# Designing a nanobody against IbaG

The target is the acid stress protein IbaG from Escherichia coli.

Target sequence: MENNEIQSVLMNALSLQEVHVSGDGSHFQVIAVGELFDGMSRVKKQQTVYGPLMEYIADNRIHAVSIKAYTPAEWARDRKLNGF

Starting nanobody, numbered sequentially along the chain: EVQLVESGGGLVQPGGSLRLSCAASGFTFSDSFMYWVRQAPGKGLEWVATILLDADMTYYVDSVKGRFTISRDNAKKSLYLQMNSLRAEDTAVYYCARLEYIIGEGQSTVRRSDYRGQGTLVTVSS

Predicted structure:
Amino acid sequence: MENNEIQSVLMNALSLQEVHVSGDGSHFQVIAVGELFDGMSRVKKQQTVYGPLMEYIADNRIHAVSIKAYTPAEWARDRKLNGF
Amino acid sequence: EVQLVESGGGLVQPGGSLRLSCAASGFTFSDSFMYWVRQAPGKGLEWVATILLDADMTYYVDSVKGRFTISRDNAKKSLYLQMNSLRAEDTAVYYCARLEYIIGEGQSTVRRSDYRGQGTLVTVSS
Repeated sequence: MENNEIQSVLMNALSLQEVHVSGDGSHFQVIAVGELFDGMSRVKKQQTVYGPLMEYIADNRIHAVSIKAYTPAEWARDRKLNGF
Repeated sequence: EVQLVESGGGLVQPGGSLRLSCAASGFTFSDSFMYWVRQAPGKGLEWVATILLDADMTYYVDSVKGRFTISRDNAKKSLYLQMNSLRAEDTAVYYCARLEYIIGEGQSTVRRSDYRGQGTLVTVSS
């Protein structure tokens, strides 16, 4: 599965401001930035991002995916630490 | 040792219902995402449904939406699949399976486990 396909899946399923995907075709890393995360617990933000990806993980198109989920305010503080 | 044991399969006519169960042991059930896959005769594995840690966060393949319901009982370490309005194309061996959910430094990871049970056969035929 390609990085931009994962980005499209997440952007189509969730109201996100930014999605950044990197990976080697099997293991992927996702940074999701969205106002929808405001007021959510860490675990709830994570599950919200994983939800749209479940089909692809279960059917072997994704072996592993790692995520970081931020509100835009959190991202504004942390983006340079992530190389942005 | 991770163990997953499926049960509840059988022969049923089209339009019928079955409830599958999966008993889990050897891992922290409440910290895992759980899912069902199925394998029709002579075909590959097809994802059916997933349930996250929150029991309300459920996801289904389009062909079963509105007919199947995935649920979990963390106290009993059990996963369920209620299958209603069964069709001939639902005939398969059904397996439950685990997704590992790992929390690390500032991020989390979900990864597919290689473990699944022996399966339970569902045959939908007149």

All structures here are models, and the effects on binding are computed estimates that no experiment has tested.

## Design 1

The nanobody's CDR3 loop takes glutamate in place of Gln107, which rests against target Lys68, and alanine in place of Val110, which touches target Tyr50 and pairs backbones with target Val65.

Predicted affinity is lower than for the starting nanobody. Both new residues keep those contacts, but binder Phe33 loses its packing with target Met54. Neither substitution can be singled out.

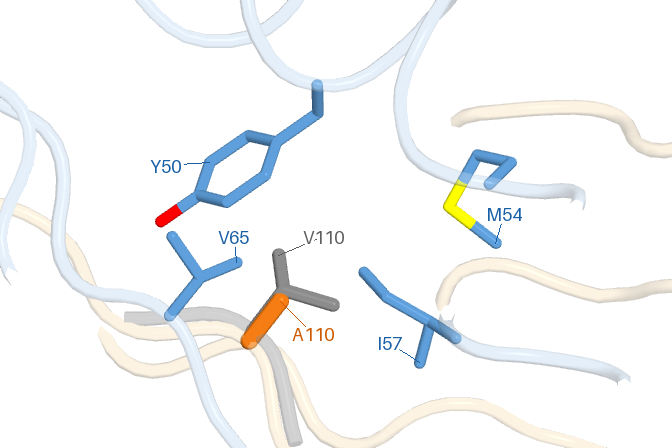
Alanine in place of Val110 near target Tyr50 and Val65, with the old side chain gray, the new one orange and target residues blue. Each close-up shows one of several predicted models, with close polar atoms joined by dashes; some don't hold up in repeat predictions, and the text doesn't count them.

## Design 2

CDR2 receives valine in place of Thr50, histidine in place of Asp54 and glutamine in place of Tyr59. The old residues respectively touch target Met54, form a salt bridge with target Lys44, and lie against target Gly51.

This design comes out behind in the prediction. Val50 and Gln59 keep their partners, while His54 hydrogen-bonds to target Gln47 but has no salt bridge. Removing a negative charge beside a lysine may be the cost.

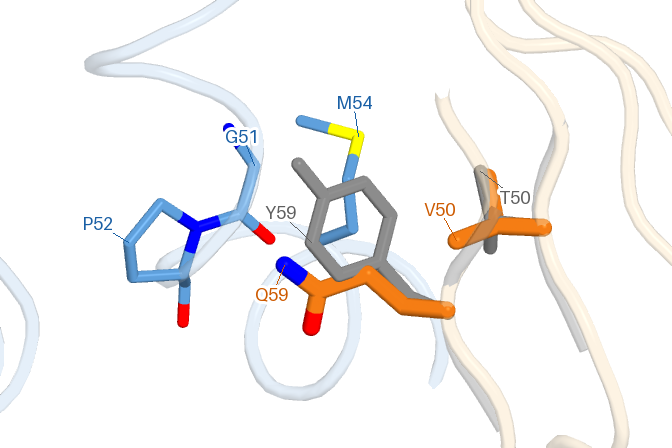
Glutamine in place of Tyr59 and valine in place of Thr50, near target Gly51 and Met54.

## Design 3

The substitutions are threonine in place of Phe33 in CDR1, tryptophan in place of Gln107, serine in place of Thr109 and phenylalanine in place of Arg112. Phe33 covers target Gln47, Tyr50 and Met54; the others reach target Lys68, Ser66 and Asn60, respectively.

The modelled interface deteriorates. Although Trp107 makes broad contact, Thr33 retains only target Tyr50 and Phe112 loses the hydrogen bond to target Asn60. These losses may outweigh the added packing.

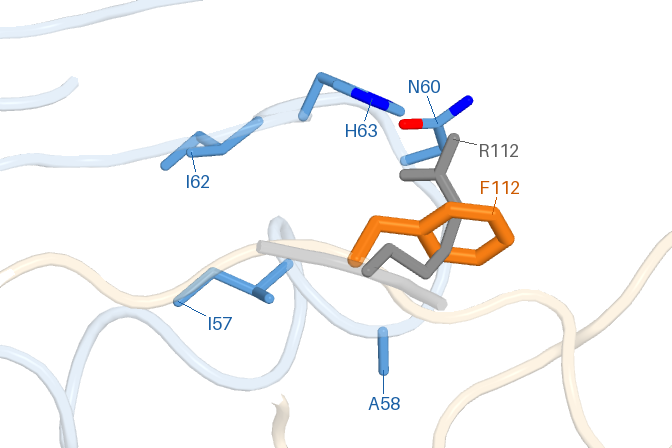
Phenylalanine in place of Arg112, near target Ala58, Asn60 and His63.

## Design 4

Alanine in place of Val110, beside target Tyr50, comes with asparagine in place of Arg112, which leans on target Ile57 and hydrogen-bonds to target Asn60.

Predicted affinity is about unchanged, so the starting nanobody remains the current lead. Asn112 hydrogen-bonds to the backbone of target Ile57 and Ala58, a gain perhaps offset by lost packing elsewhere, at target Gln46, Met54 and Ser66.

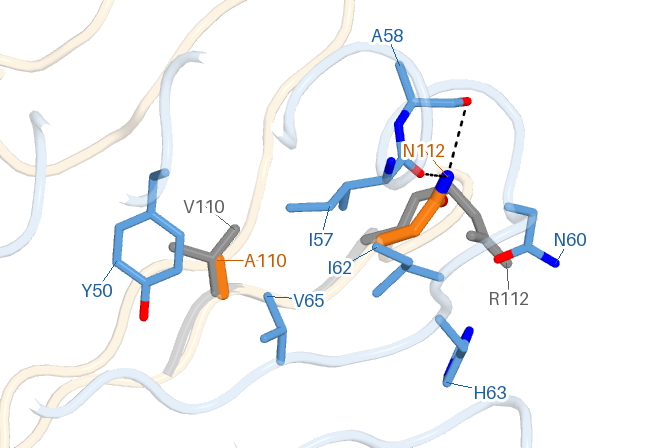
Asparagine in place of Arg112 and alanine in place of Val110, near target Tyr50, Ile57 and Ala58.

## Design 5

This design has serine in place of Ala55, which makes no lasting contact, and leucine in place of Tyr101, which hydrogen-bonds to target Gln46 and lies against target Tyr50.

The pair is predicted to diminish binding. Ser55 stays unengaged, while Leu101 loses the hydrogen bond and only grazes target Tyr50. Leucine probably lacks the reach and flat face of an aromatic ring.

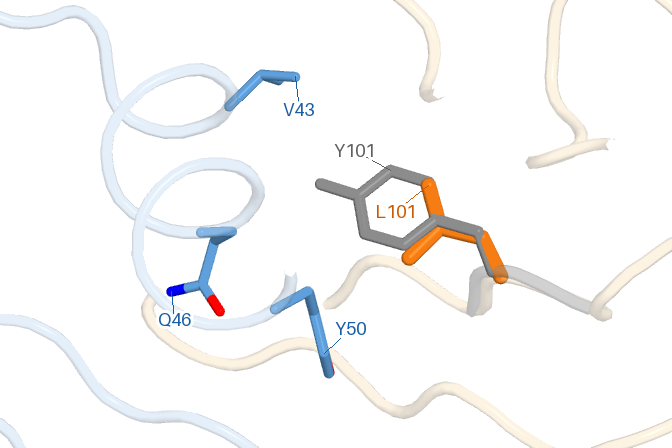
Leucine in place of Tyr101, near target Gln46 and Tyr50.

## Design 6

Leucine goes in place of Ile103, which skims target Arg42 and Gln46, and asparagine in place of Arg112, which contacts target Ile57, Asn60 and His63.

Predicted affinity is higher, and this becomes the current lead. Leu103 remains peripheral. Asn112 hydrogen-bonds to the backbone of target Ile57 and Ala58, binder Val110 reaches target Ile57, and binder Asp114 hydrogen-bonds to target Asn60. A short amide plausibly suits the exposed backbone at this helix end, though the gain belongs to the pair.

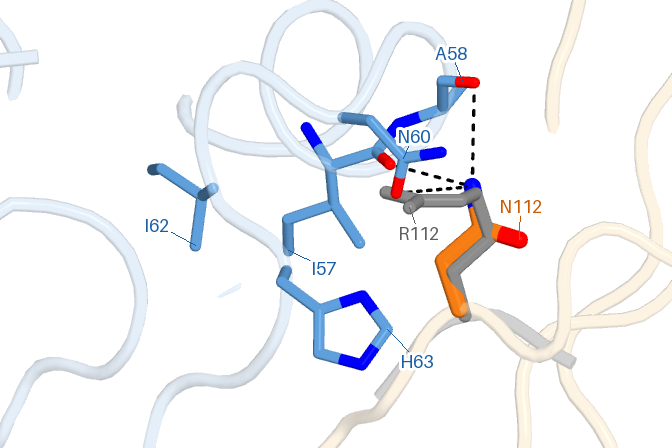
Asparagine in place of Arg112, near target Ile57, Ala58 and His63.

## Design 7

The current lead receives proline in place of Glu105, glutamate in place of Gln107 and alanine in place of Val110. Glu105 brushes target Arg42, Gln107 meets target Lys68, and Val110 touches target Tyr50 and Ile57.

In the prediction, the combination comes out behind. Ala110 no longer reaches target Ile57, and binder Tyr101 and Asp114 lose their hydrogen bonds to the target, suggesting a cost spread along the loop.

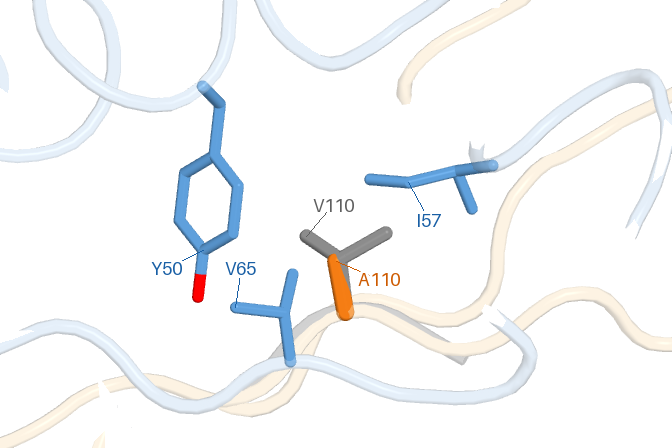
Alanine in place of Val110, near target Tyr50, Ile57 and Val65.

## Design 8

Here CDR3 carries isoleucine in place of Leu99, phenylalanine in place of Tyr101 and alanine in place of Val110. Leu99 touches target Met54 and Ile57, Tyr101 target Gln46 and Tyr50, and Val110 target Tyr50 and Ile57.

The modelled interface improves slightly, and all three are carried forward. Phe101 sits against both of tyrosine's partners, suggesting that the ring matters more than the hydroxyl. Ile99 and Ala110 shed some packing, while binder Leu103 settles against target Arg42. The contacts do not clearly explain the gain.

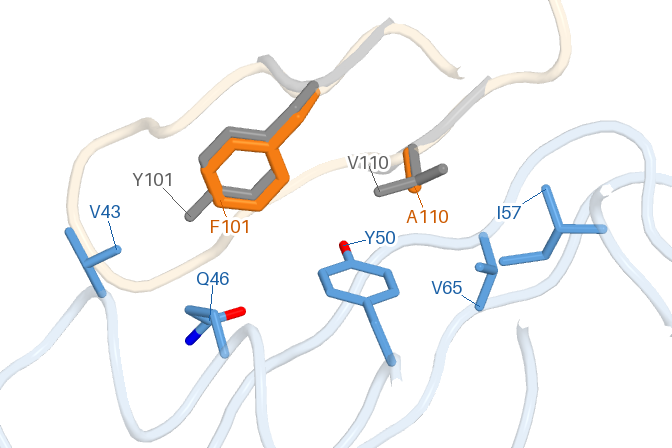
Alanine in place of Val110 and phenylalanine in place of Tyr101, near target Gln46 and Tyr50.

## Design 9

Glutamate in place of Gln107, next to target Lys68, accompanies tyrosine in place of Asn112, which hydrogen-bonds to the backbone of target Ile57 and Ala58.

The prediction is about level, and neither is kept. Glu107 adds contact with target Ser66. Tyr112 spreads over target Ile57, Ala58, Asn60 and His63, which may compensate for the missing amide hydrogen bonds.

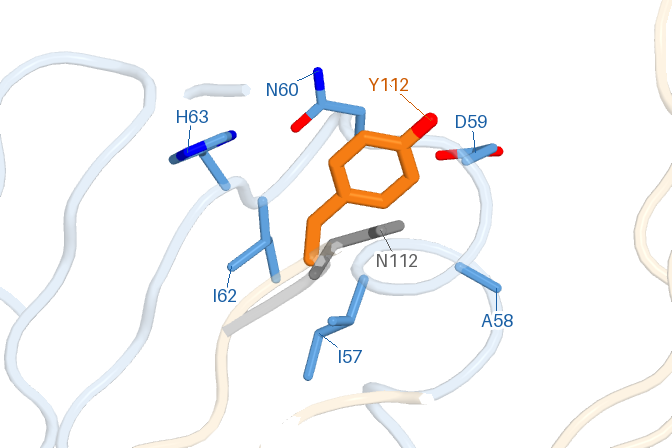
Tyrosine in place of Asn112, near target Ile57, Ala58, Asn60 and His63.

## Design 10

The substitutions are proline in place of Glu105, glutamate in place of Gln107, aspartate in place of Ser113 and glycine in place of Asp114. In the current lead, Glu105 forms a salt bridge with target Arg42, Gln107 touches target Lys68, Ser113 has no stable partner, and Asp114 hydrogen-bonds to target Asn60.

This design comes out slightly ahead in the prediction and becomes the current lead. The salt bridge and that hydrogen bond disappear, but Glu107 lies against target Ser66 and Lys68. An acid near lysine, or proline stiffening the loop, might help; neither effect is isolated.

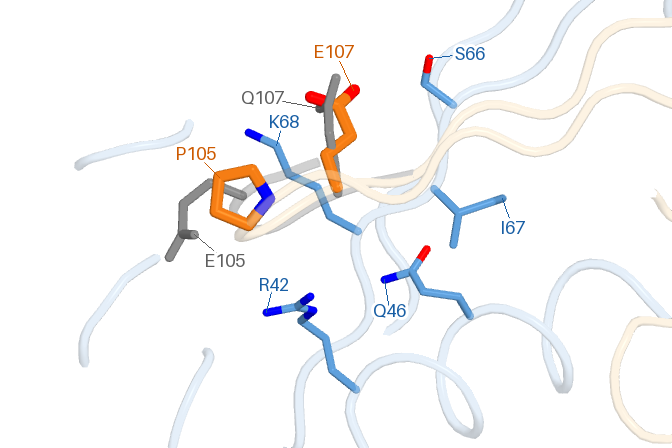
Glutamate in place of Gln107 and proline in place of Glu105, near target Arg42, Ser66 and Lys68.

## Design 11

Glutamate goes in place of Asp54, leucine in place of Phe101 and aspartate in place of Pro105. Asp54 hydrogen-bonds to target Gln47, Phe101 covers target Gln46 and Tyr50, and Pro105 grazes target Arg42.

Together they are predicted to diminish binding. Glu54 gains a salt bridge with target Lys44, but Asp105 finds no partner and Leu101 loses target Gln46. As in design 5, the missing ring is a plausible cause.

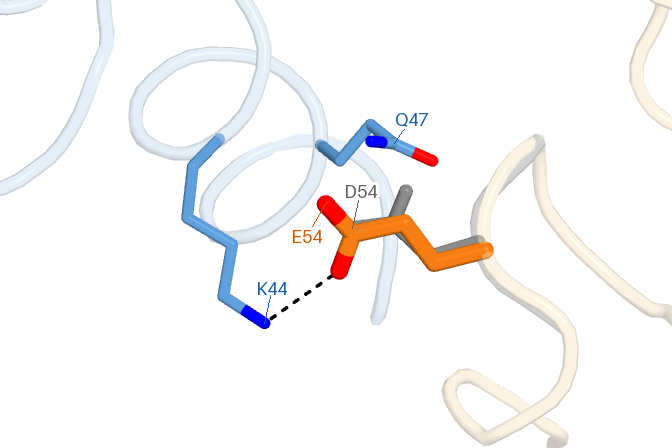
Glutamate in place of Asp54, near target Lys44 and Gln47.

## Design 12

CDR3 takes asparagine in place of Ile99, serine in place of Gly104, isoleucine in place of Ala110 and phenylalanine in place of Asn112. Ile99 and Asn112 both contact target Ile57, Gly104 skims target Arg42, and Ala110 rests on target Tyr50.

Predicted affinity is lower. Ile110 reaches target Ile57, but Asn99 scarcely does, and Phe112 loses both packing and hydrogen bonding there. Poorer coverage of this hydrophobic spot may be responsible.

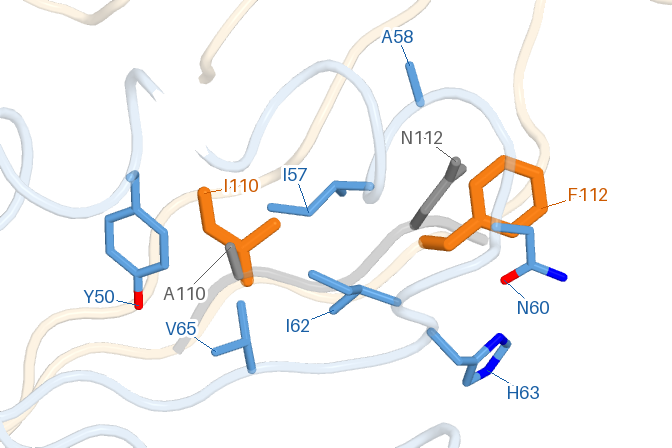
Isoleucine in place of Ala110 and phenylalanine in place of Asn112, near target Tyr50, Ile57 and His63.

## Design 13

This design has glutamate in place of Tyr35, tryptophan in place of Leu103 and leucine in place of Ser108. Tyr35 hydrogen-bonds to the backbone of target Ala58, Leu103 touches target Arg42, and Ser108 hydrogen-bonds to target Gln46 and Tyr50.

The modelled interface deteriorates sharply. Trp103 gains contacts, but positions 35 and 108 lose their side-chain hydrogen bonds, and binder Phe101 loses its packing. Leu108, bulkier and without a hydroxyl, may crowd that ring away.

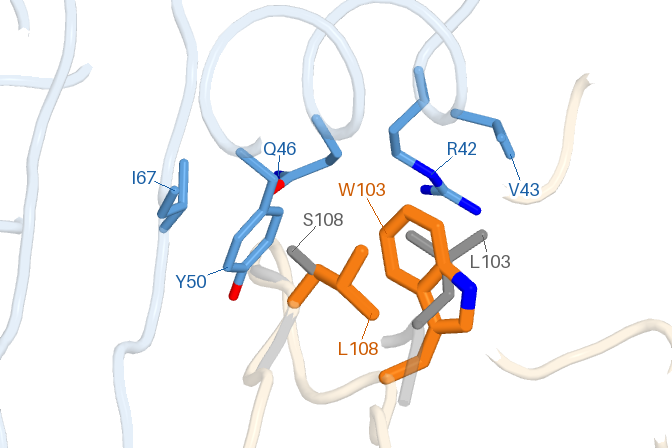
Leucine in place of Ser108 and tryptophan in place of Leu103, near target Arg42, Gln46 and Tyr50.

## Design 14

Valine in place of Thr50 and glutamine in place of Tyr59 return, now with valine in place of Thr109. The old residues contact target Met54, Gly51 and Ser66, respectively, the last through a hydrogen bond.

Predicted affinity hardly moves, and the current lead stays. Val50 keeps its contact, while Gln59 trades packing for a hydrogen bond and Val109 does the reverse. This tolerance hints that His54 was the liability in design 2, although the surrounding sequence differs.

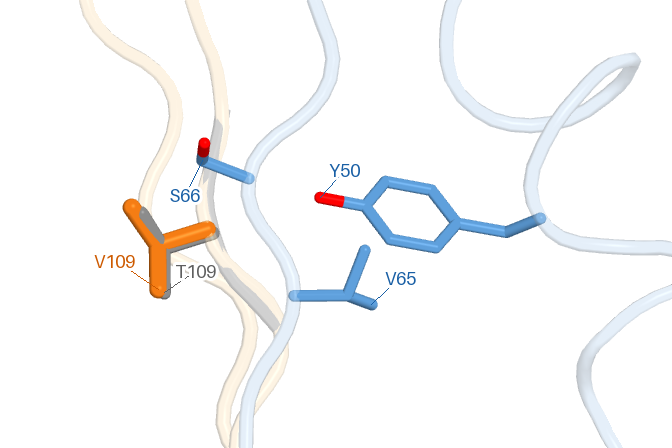
Valine in place of Thr109, near target Tyr50 and Ser66.

## Design 15

The loop receives valine in place of Leu103, serine in place of Glu107 and tyrosine in place of Thr109. Leu103 meets target Arg42, Glu107 target Ser66 and Lys68, and Thr109 target Tyr50 and Ser66.

The design comes out roughly even in the prediction and is not kept. Val103 shifts to target Val43, Tyr109 finds target Ala64, and Ser107 makes only glancing contact. These positions appear adaptable.

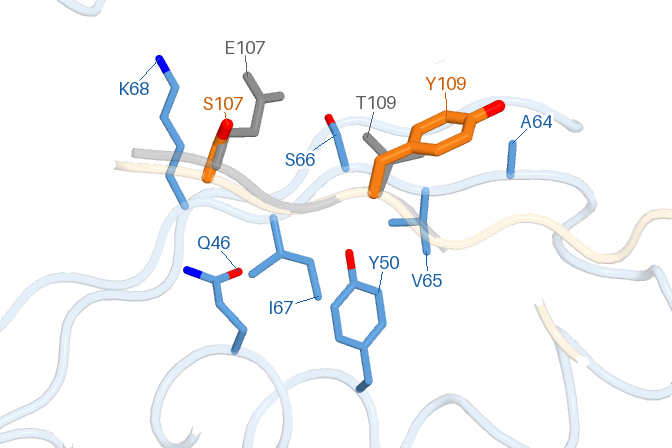
Tyrosine in place of Thr109 and serine in place of Glu107, near target Ala64, Ser66 and Lys68.

## Design 16

Valine in place of Ala110, beside target Tyr50, is paired with phenylalanine in place of Asn112, which hydrogen-bonds to the backbone of target Ile57 and Ala58.

The pair comes out behind in the prediction. Val110 regains target Ile57, while Phe112 gives up the amide hydrogen bonds and, unlike tyrosine in design 9, does not pack against that residue. Phenylalanine is the likelier cause, though it is never tested alone.

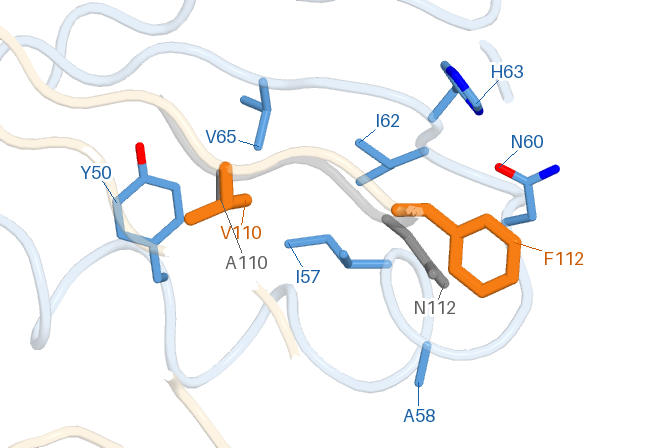
Phenylalanine in place of Asn112 and valine in place of Ala110, near target Tyr50, Ile57 and Ala58.

## Design 17

The substitutions are serine in place of Leu52, aspartate in place of Glu107 and tryptophan in place of Ser108. Leu52 touches target Gln47 and Met54, Glu107 lies along target Ser66 and Lys68, and Ser108 hydrogen-bonds to target Gln46 and Tyr50.

Predicted affinity is far lower. Trp108 keeps its backbone bonds but loses those of the hydroxyl, echoing design 13. Asp107 retains only target Lys68, and binder Ser52 and Leu53 largely release target Gln47, so both CDR2 and CDR3 probably contribute.

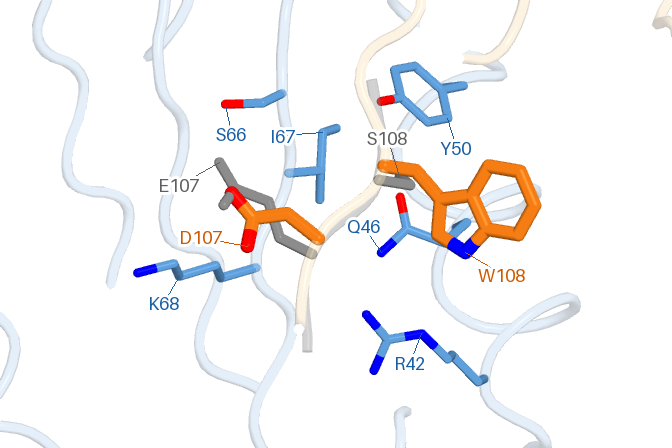
Tryptophan in place of Ser108 and aspartate in place of Glu107, near target Gln46, Tyr50 and Lys68.

## What IbaG wants from a binder

Design 10 is the best overall, with far higher predicted affinity than the starting nanobody. It carries Ile99, Phe101, Leu103, Pro105, Glu107, Ala110, Asn112, Asp113 and Gly114.

Its sequence: EVQLVESGGGLVQPGGSLRLSCAASGFTFSDSFMYWVRQAPGKGLEWVATILLDADMTYYVDSVKGRFTISRDNAKKSLYLQMNSLRAEDTAVYYCARIEFILGPGESTARNDGYRGQGTLVTVSS

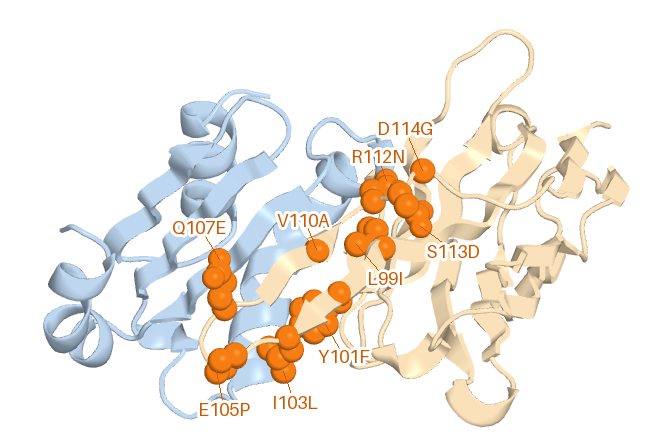
The final complex, with IbaG pale blue, the nanobody pale orange and side chains that differ from the start as orange spheres.

The predictions favor a CDR3 that runs along the target's strand, with binder positions 108, 110 and 112 pairing backbones with target Ile67, Val65 and His63. Side-chain preferences are inferences, since every design combines substitutions. The clearest are a small hydroxyl-bearing serine at 108 and an aromatic ring at 101, both facing target Gln46 and Tyr50. At 112, asparagine suits the end of the target helix, and tyrosine is tolerated.

The favored models also keep hydrophobic side chains against that helix: binder Phe33 and Leu52 on target Gln47 and Met54, Ile99 on target Ile57, and Tyr35 and Trp47 on target Ala58. Binder Asp54 adds hydrogen bonding to target Gln47. Positions 103, 107 and 109 allow more variety, while alanine at 110 appears in both gains and losses.

The predictions argue against bulk at 108, leucine at 101 and phenylalanine at 112, and more tentatively against smaller polar residues at 33, 35, 52 and 99.